Q: A tryptophan sits on one of the helices of this site, in a DUF6841 domain-containing protein from Chloroflexota. How does the starting antibody Fv meet the surface around it?

The target sequence: MNRAQIQAFLERYGQALSTGDLPAIAASWAIPALVLSETGAMAVSTAIQVESFFSQAVTWYHEQGIVATQPQLEQVTPLGERLAAVDVHWASLDKSGVEQASERAHYILHQGDDGQPRIQVALTRTA

The starting Fv: VH: QVQLQESGAELMKPGASVKLSCKTSGYFSANSLIEWLKQRPGHGLEWVGEIAPGRGIKKYNEKFKGRATFTADTSSNMAYMQLSSLTTEDSAIYYCARIDIGQILSEYYWGQGTSVTVSS VL: DIVMTQSPSSLSVSAGEKVTLSCKSSQSLSYKKYKVNYLAWYQQKPGQAPKLLIYGASIRQSGVPDRFTGSGSGTDFTLTISSVQAEDLAVYYCQNQGPSSKTFGAGTKLELK

The two are predicted to dock like this:
Amino acid sequence: MNRAQIQAFLERYGQALSTGDLPAIAASWAIPALVLSETGAMAVSTAIQVESFFSQAVTWYHEQGIVATQPQLEQVTPLGERLAAVDVHWASLDKSGVEQASERAHYILHQGDDGQPRIQVALTRTA
Amino acid sequence: QVQLQESGAELMKPGASVKLSCKTSGYFSANSLIEWLKQRPGHGLEWVGEIAPGRGIKKYNEKFKGRATFTADTSSNMAYMQLSSLTTEDSAIYYCARIDIGQILSEYYWGQGTSVTVSS
Amino acid sequence: DIVMTQSPSSLSVSAGEKVTLSCKSSQSLSYKKYKVNYLAWYQQKPGQAPKLLIYGASIRQSGVPDRFTGSGSGTDFTLTISSVQAEDLAVYYCQNQGPSSKTFGAGTKLELK
Repeated sequence: MNRAQIQAFLERYGQALSTGDLPAIAASWAIPALVLSETGAMAVSTAIQVESFFSQAVTWYHEQGIVATQPQLEQVTPLGERLAAVDVHWASLDKSGVEQASERAHYILHQGDDGQPRIQVALTRTA
Repeated sequence: QVQLQESGAELMKPGASVKLSCKTSGYFSANSLIEWLKQRPGHGLEWVGEIAPGRGIKKYNEKFKGRATFTADTSSNMAYMQLSSLTTEDSAIYYCARIDIGQILSEYYWGQGTSVTVSS
Repeated sequence: DIVMTQSPSSLSVSAGEKVTLSCKSSQSLSYKKYKVNYLAWYQQKPGQAPKLLIYGASIRQSGVPDRFTGSGSGTDFTLTISSVQAEDLAVYYCQNQGPSSKTFGAGTKLELK
């Protein structure tokens, strides 16, 4: 899995987030997946779980005038041919292109047998 | 688990104001959302409203508009709810909860509740 | 505001029995692009904070036992406990988690005989 494949994945994920394409958002997660923080772990066990969370997130952002979520790939650390650690800066933009919010995300991406990268682990620095 | 530490019990008189606090163990981001709930004895749960401290966004249940005020101090990871013009109907347990609504899937985490008693 | 109506208001059962709690909303809780329902179930034991059990009408929160099952869609929802245990003594609330209002039902109190 190379940097170009990772960049293309992040752009597709960002587009799905921007448009509220819930099936595409859920397809971007490897299921089962894991969200880790300093205080514990949360299992991501079904596509419906992902869709339910992101339906609320998309609605909340659209109410605030956010229309785009764009990735800035900061770091790729290969961990093998099908694994990479990835650092991303996500920018949330209004209709004028002004950044209203940002989030740094840290992923472990796994490339499946279909050749597609998916989020296997997400690290959060909250809590 | 994520922990939310709420302020201690409050004994108040009618007409007074109370300020409740909710300290979180993690930093607020632009995606952090704090919810406030009310529960009176013998009554169910009521949503008071929410604040997104990193965005300066606040939403209030219409029932509480003009009496409830949400603030936050992002440098100390504190969220606050002030409730003014107290009546005995405001005697309740008040809960805070946090979720981060961003590009990473998240869950709500809850405080233990703060009891407010309003009596003449 | 969307009104949430729960029934019954209280229920007394023996340990090991199956129970079904009803929640009805005055308007559809379906997300308009998908069959995702903005419905949550909470458990509140005496003297404790509410605990989220189910969200999206049917998705168990982390650490919630398999005996708790949420179902339904649109305006009609149920919480089923397949074999009630002593620790399930609580009030159960449903909540509309929609974008404009987050109203709760009045609750169903579950008691053991």

A: That tryptophan, target W60, lies against VH L33, VH A52 and VH I101. CDR-H3 also covers a hydrophobic patch around target V35, F53 and F54, while VL runs along the helix from target I48 to T59. Numbering is sequential along each chain, and residues without a VH or VL label belong to the target. All structures and outcomes here are computed predictions, untested by experiment.

Q: Should the variant with VH I101V, VH L105E and VL V36E be considered a downgrade from the starting design?

A: Yes, a large predicted downgrade. No reliable pose emerges, so the new contacts are unknown. VH L105 originally sits among W29, M42, F53 and F54, where a carboxylate is probably costly, though the other substitutions may contribute.

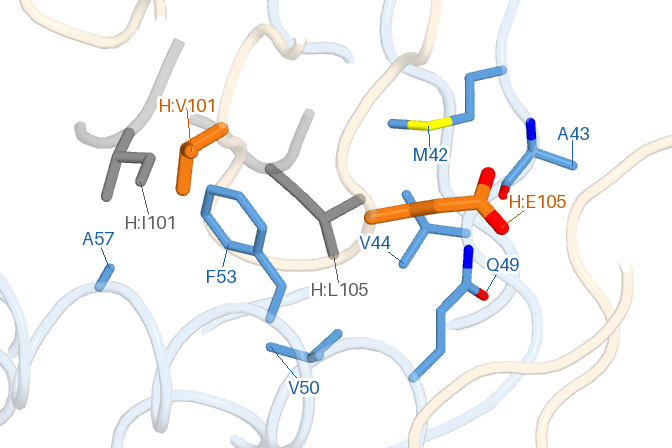
VH L105E and VH I101V are overlaid on the earlier pose near target M42, F53 and A57, with old side chains gray, new ones orange and target residues blue. Each close-up shows one of several predicted models, with close polar atoms joined by dashes; the description keeps to bonds found in a majority of the models.

Q: What is the predicted effect on binding of VH G26F, VL Y55Q and VL Q97I?

A: Negative, and strongly so, with no dependable pose. Framework residue VL Y55 originally rests on Q49 and hydrogen-bonds to it, while the other two only graze the target. Losing that ring, or replacing a flexible CDR-H1 glycine, could be responsible.

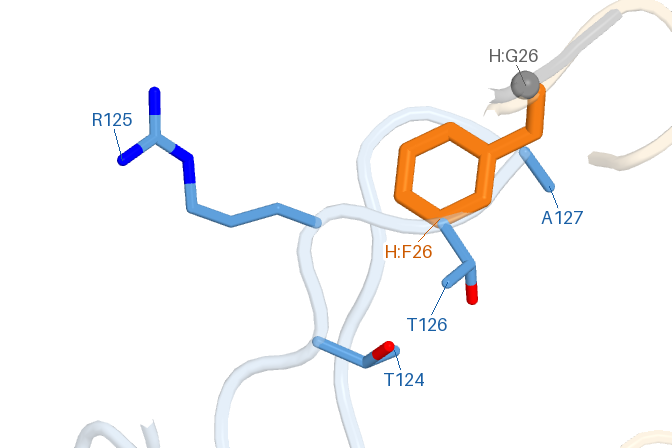
VH G26F is overlaid on the earlier pose near target T124 to A127.

Q: Do VH G102K, VH Q103Y and VH E107D reduce predicted binding?

A: No, they increase it, and this CDR-H3 variant becomes the running best. Where glycine made only glancing contacts, VH K102 lies against E103 and hydrogen-bonds to the R125 backbone. VH Y103 keeps the glutamine's backbone bond to E103 but trades W90 for a pocket of L17, F54, A57 and Y61, also hydrogen-bonding to T69. The shortened VH D107 moves from M42 to T126. An aromatic ring plausibly suits that largely hydrophobic pocket, but the pose shifts too, and no substitution can take sole credit.

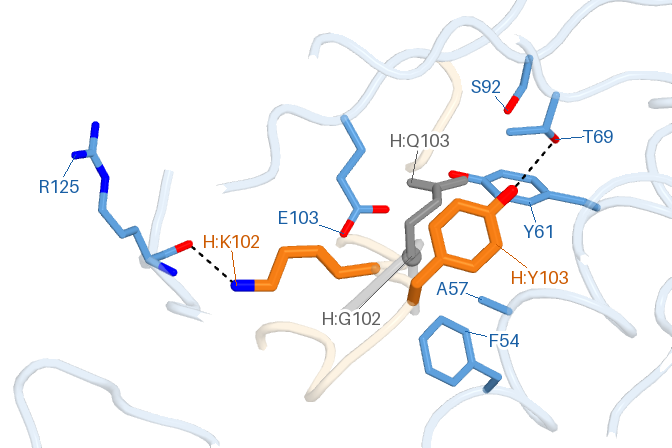
VH Q103Y and VH G102K appear with target F54, Y61, T69, E103 and R125.

Q: Is the VH N31Y variant modelled as worse at binding than the running best?

A: Yes, worse. This CDR-H1 tyrosine settles against Y61 and A101, which the asparagine only brushes. However, VH I57 leaves Q64, VH I104 leaves F53, and VH S106 loses its hydrogen bond to Q56. The rigid ring seems to fit at the expense of other loops.

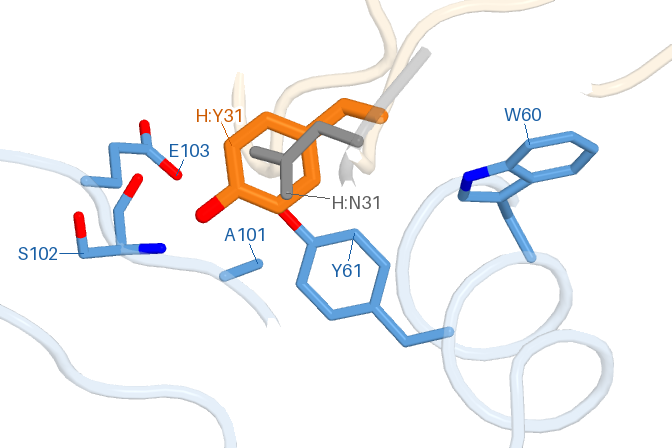
VH N31Y appears with target W60, Y61 and A101.

Q: Is the variant with VH L33Y, VH K102I and VL I59T predicted to bind tighter or looser than the running best?

A: Much looser, and it cannot be placed reliably. It replaces the lysine that reaches E103 and R125, shrinks the CDR-L2 isoleucine covering Q49, S52 and F53, and adds bulk beside W60. Any of these could matter.

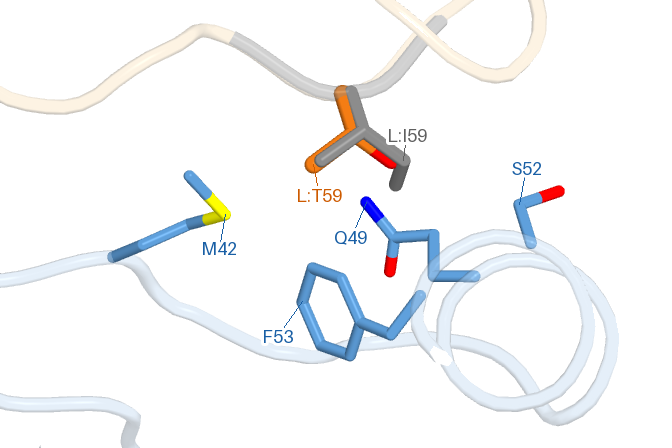
VL I59T is overlaid on the earlier pose near target Q49, S52 and F53.

Q: Is the variant with VH L33I, VH Y103F and VL Y38F expected to keep, gain or lose binding?

A: Likely to keep it, and the running best stays unchanged. VH F103 still occupies the pocket without the hydrogen bond to T69, and VL F38 stays on S55 without the one to T59. VH I33 meets W60 more fully than leucine does. The rings appear to matter more than their hydroxyls, although gains and losses may cancel.

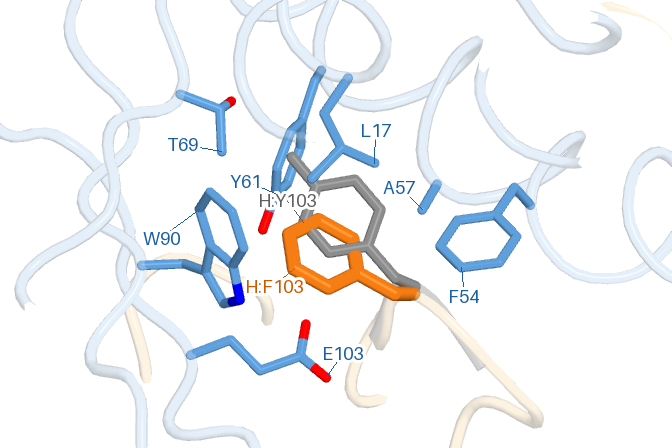
VH Y103F appears with target L17, F54, Y61, T69 and W90.

Q: Should VH A52S, VH R55F and VL S62Y together be considered a downgrade?

A: No, a predicted upgrade, and all three carry forward. In CDR-H2, VH F55 exchanges the arginine's hydrogen bonds for packing against W60, Q64, I66 and Q100. VL position 62 goes from skimming T39 to resting on T126 and A127, while VH position 52 remains marginal. Aromatic coverage of these edges may explain the gain, but the contributions are not separated.

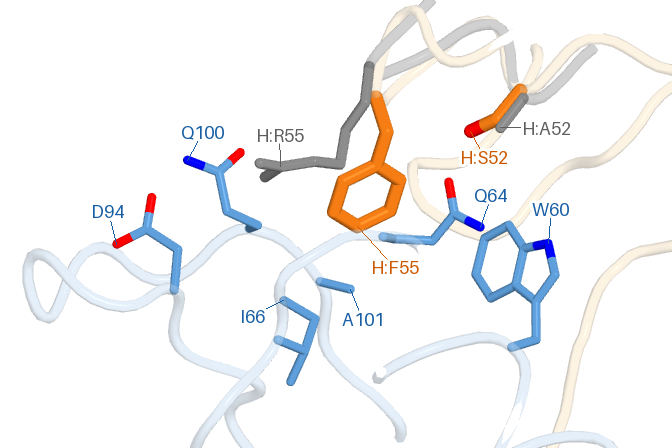
VH R55F and VH A52S appear with target W60, Q64, I66 and Q100.

Q: How do VH I101W, VH Y108N and VL Y55V affect computed binding?

A: Negatively, by a wide margin, and the pose is uncertain. In the running best, VH I101 fits against Q56, A57 and W60, VH Y108 hydrogen-bonds to Q56, and VL Y55 covers F53. Tryptophan may crowd this helix while the smaller replacements fall short of it.

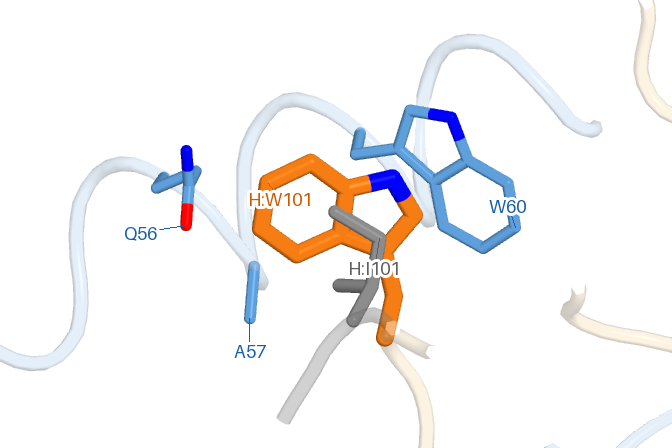
VH I101W is overlaid on the earlier pose near target Q56, A57 and W60.

Q: Are VH F55Y, VH Y103W and VH L105F predicted to reduce binding?

A: Yes, they reduce it greatly. VH Y55 keeps the phenylalanine's partners. VH W103 stays in the pocket but lacks the T69 hydrogen bond, and VH F105 swaps F53 for V35. Their neighbours suffer too: VH K102 loses E103 and R125, and VH I104 loses F53. The enlarged side chains may be more than CDR-H3 can seat.

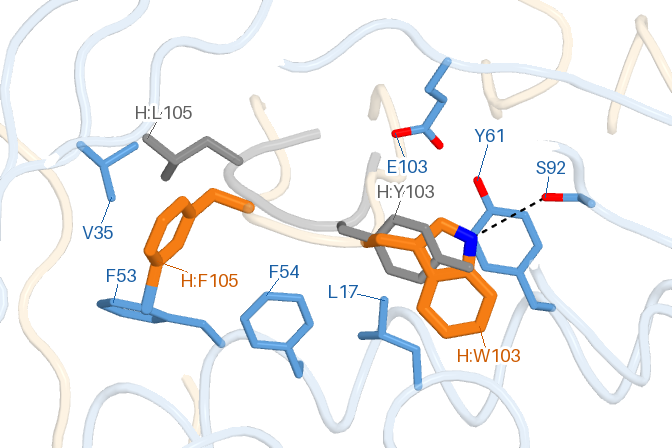
VH Y103W and VH L105F appear with target L17, V35, F53, F54 and Y61.

Q: Is the variant with VH Y108L, VL Y34R and VL Y62S a worse predicted binder than the running best?

A: Yes, worse. VL R34 keeps P23 and adds a salt bridge to E51, but VH L108 cannot make the tyrosine's hydrogen bond to Q56, and VH S106 loses its own. VL S62 gives up T126 and A127 for a hydrogen bond to T39. The new polar contacts apparently do not repay those losses.

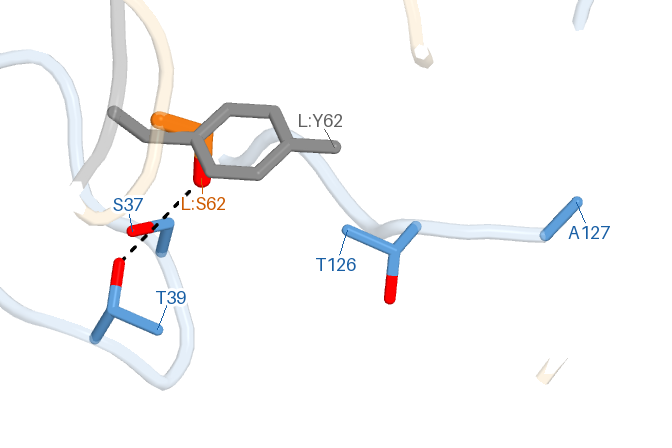
VL Y62S appears with target S37, T39, T126 and A127.

Q: With VH Y109G, VL Y34W and VL Y62R, is modelled binding tighter or looser?

A: Far looser. VL W34 moves from P23 to a broad surface including L22, V58 and H62, but nearby VL V36 loses L22 and E51. VH G109 lets go of A127, and VL R62 only skims the target's tail. Weaker coverage of that tail and a displaced CDR-L1 may outweigh the tryptophan's reach.

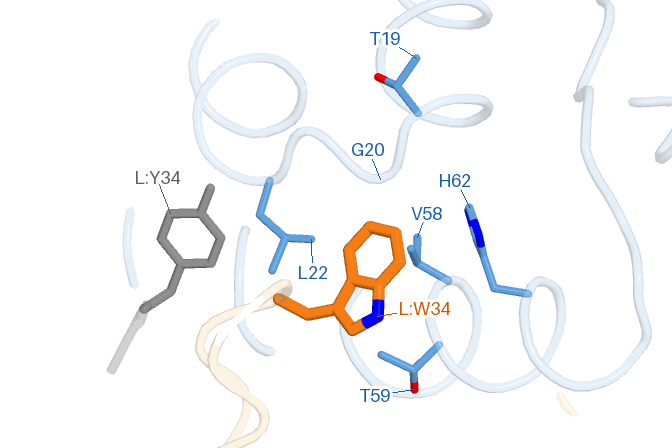
VL Y34W appears near target L22, V58 and H62, with the old binder overlaid on the new pose.

Q: Should we expect VH F55I, VH D107Q and VL V36P to keep, gain or lose binding?

A: They are likely to lose a great deal. VH I55 retreats from the W60 patch and merely grazes Q64, while VH position 107 stays peripheral. VL P36 slides from L22, E51 and S52 toward Q56 and T59, and the salt bridge to E63 passes from VH K59 to VL K32. The missing ring and a proline-reshaped CDR-L1 are both plausible causes.

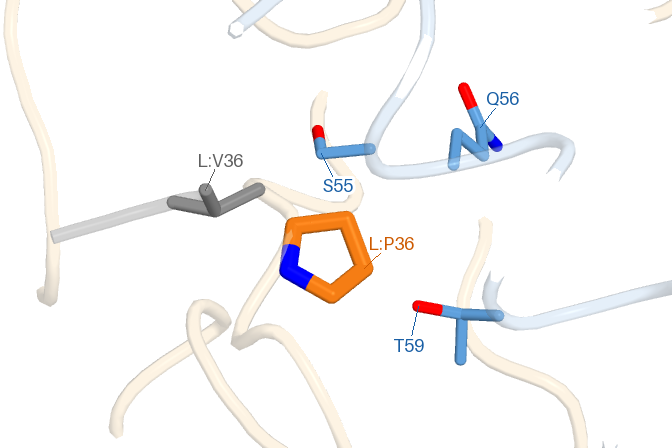
VL V36P appears near target S55, Q56 and T59, with the old binder overlaid on the new pose.

Q: Does the variant with VH L33M, VL G56L and VL R60W count as a downgrade?

A: Yes, a predicted downgrade. In CDR-L2, VL L56 makes fuller contact with S52, while VL W60 loses the arginine's faint touch on M42. VH M33, like leucine, hardly reaches target W60. VL V36 loses L22 and E51, and VH Y103 loses V58, so the added bulk may nudge the binder out of place.

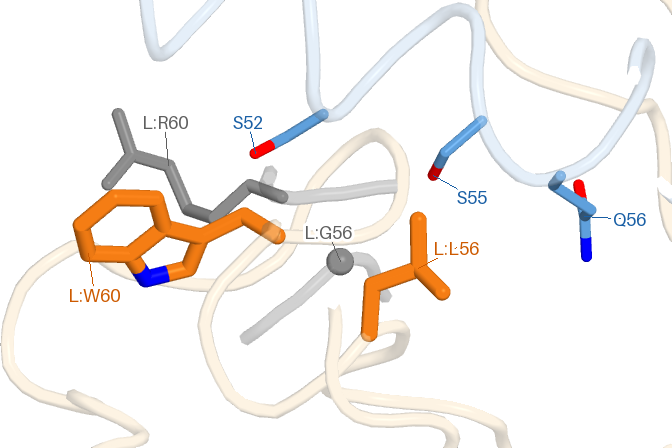
VL G56L and VL R60W appear with target S52, S55 and Q56.

Q: What is the predicted effect of VH I104P, VL Y34R and VL G56R?

A: Negative, heavily. The local contacts alone don't explain it: VH P104 keeps the isoleucine's hydrophobic partners and adds T124, VL R34 pairs with E51, and VL R56 gains a hydrogen bond to S55. However, VH K102 loses E103 and VH Y103 loses T69, which suggests that proline may distort the CDR-H3 backbone.

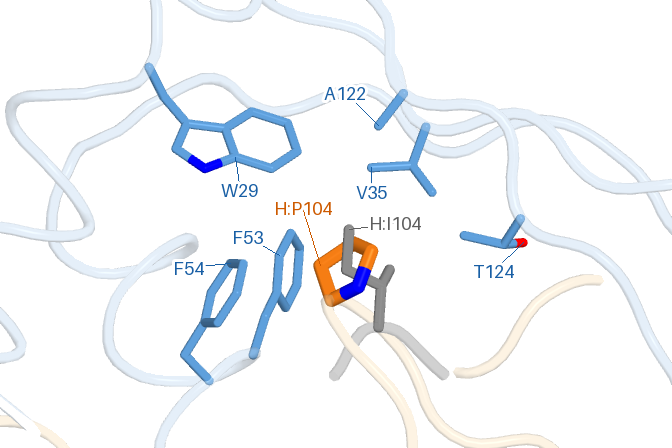
VH I104P appears with target W29, V35, F53, F54 and T124.

Q: Is VH L33W alone expected to bind worse than the running best?

A: Yes, far worse. The tryptophan lies against W60, which leucine scarcely reaches, but VL Y34 loses P23, VL V36 loses L22, and VL Y62 loses T126. With only one substitution involved, a reasonable inference is that its bulk levers VL away from the target.

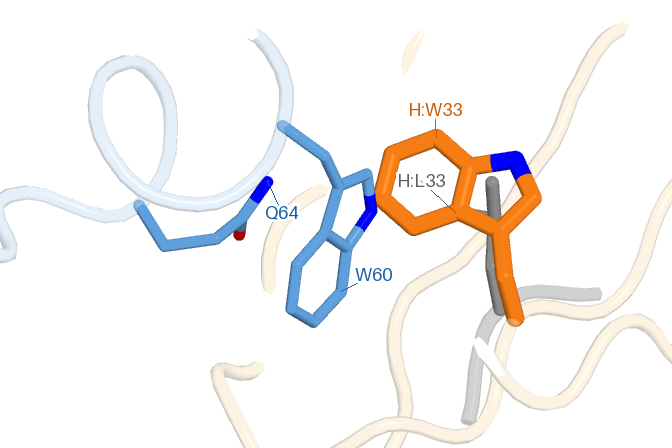
VH L33W appears with target W60 and Q64.

Q: Is the VH N31R variant a tighter or a looser binder in the predictions?

A: Tighter, and it becomes the running best. The asparagine rests on W60, whereas arginine lies along Y61 and hydrogen-bonds to the S102 backbone. VL Y31 also gains G20, L22 and V58, although packing of VH Y103 on E103 and of VL Y38 on S55 is lost. A long, flexible donor may fit here more easily than the tyrosine tried on an earlier design.

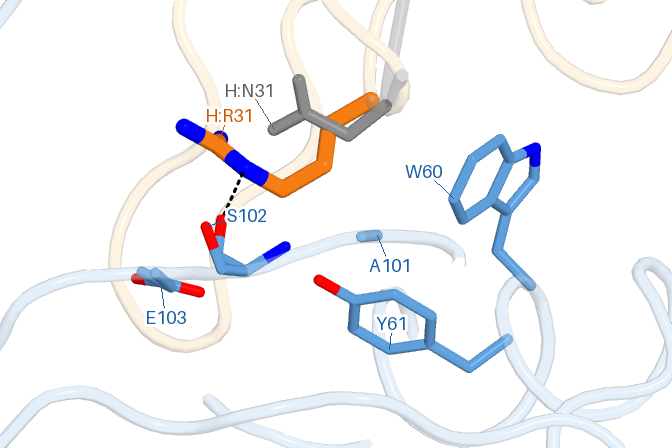
VH N31R appears with target W60, Y61 and S102.

Q: Which design is best overall?

A: The one carrying VH N31R, VH A52S, VH R55F, VH G102K, VH Q103Y, VH E107D and VL S62Y. It is predicted to bind far better than the start, with a confidently modelled interface.

Its sequence: VH: QVQLQESGAELMKPGASVKLSCKTSGYFSARSLIEWLKQRPGHGLEWVGEISPGFGIKKYNEKFKGRATFTADTSSNMAYMQLSSLTTEDSAIYYCARIDIKYILSDYYWGQGTSVTVSS VL: DIVMTQSPSSLSVSAGEKVTLSCKSSQSLSYKKYKVNYLAWYQQKPGQAPKLLIYGASIRQYGVPDRFTGSGSGTDFTLTISSVQAEDLAVYYCQNQGPSSKTFGAGTKLELK

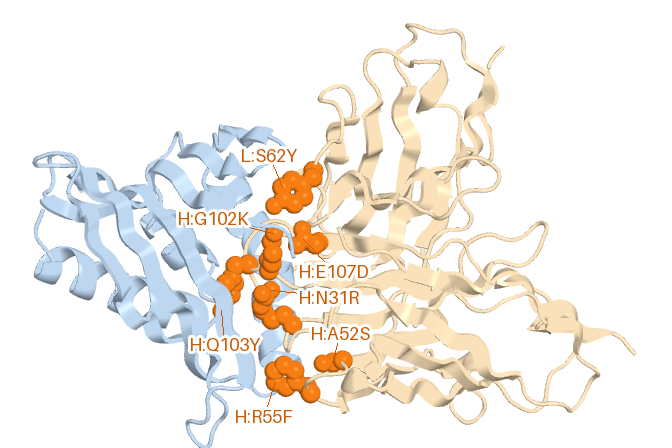
The whole final complex shows the target in pale blue and the binder in pale orange, with side chains that differ from the start as orange spheres.

Q: What does this target want from a binder?

A: The predictions favor a closely fitted CDR-H3, with tyrosine or phenylalanine at VH 103 in the pocket of L17, F54 and Y61. Around it, aliphatic side chains at VH 101, VH 104 and VH 105 cover hydrophobic surface, VH K102 reaches E103 and R125, and VH S106 and VH Y108 hydrogen-bond to Q56.

At the edges, they favor aromatic rings at VH 55 beside W60 and at VL 62 near the target's tail, with VL V36 and VL I59 against the helix. Arginine at VH 31 is the only improvement isolated by a single substitution; the others come in groups.

They disfavor tryptophan at VH 33 and tyrosine at VH 31. Less certainly, they argue against charge at VH 105, oversized residues in CDR-H3 and new prolines in the contacting loops. On this target, a new local contact seems to help only when the rest of the interface stays well seated.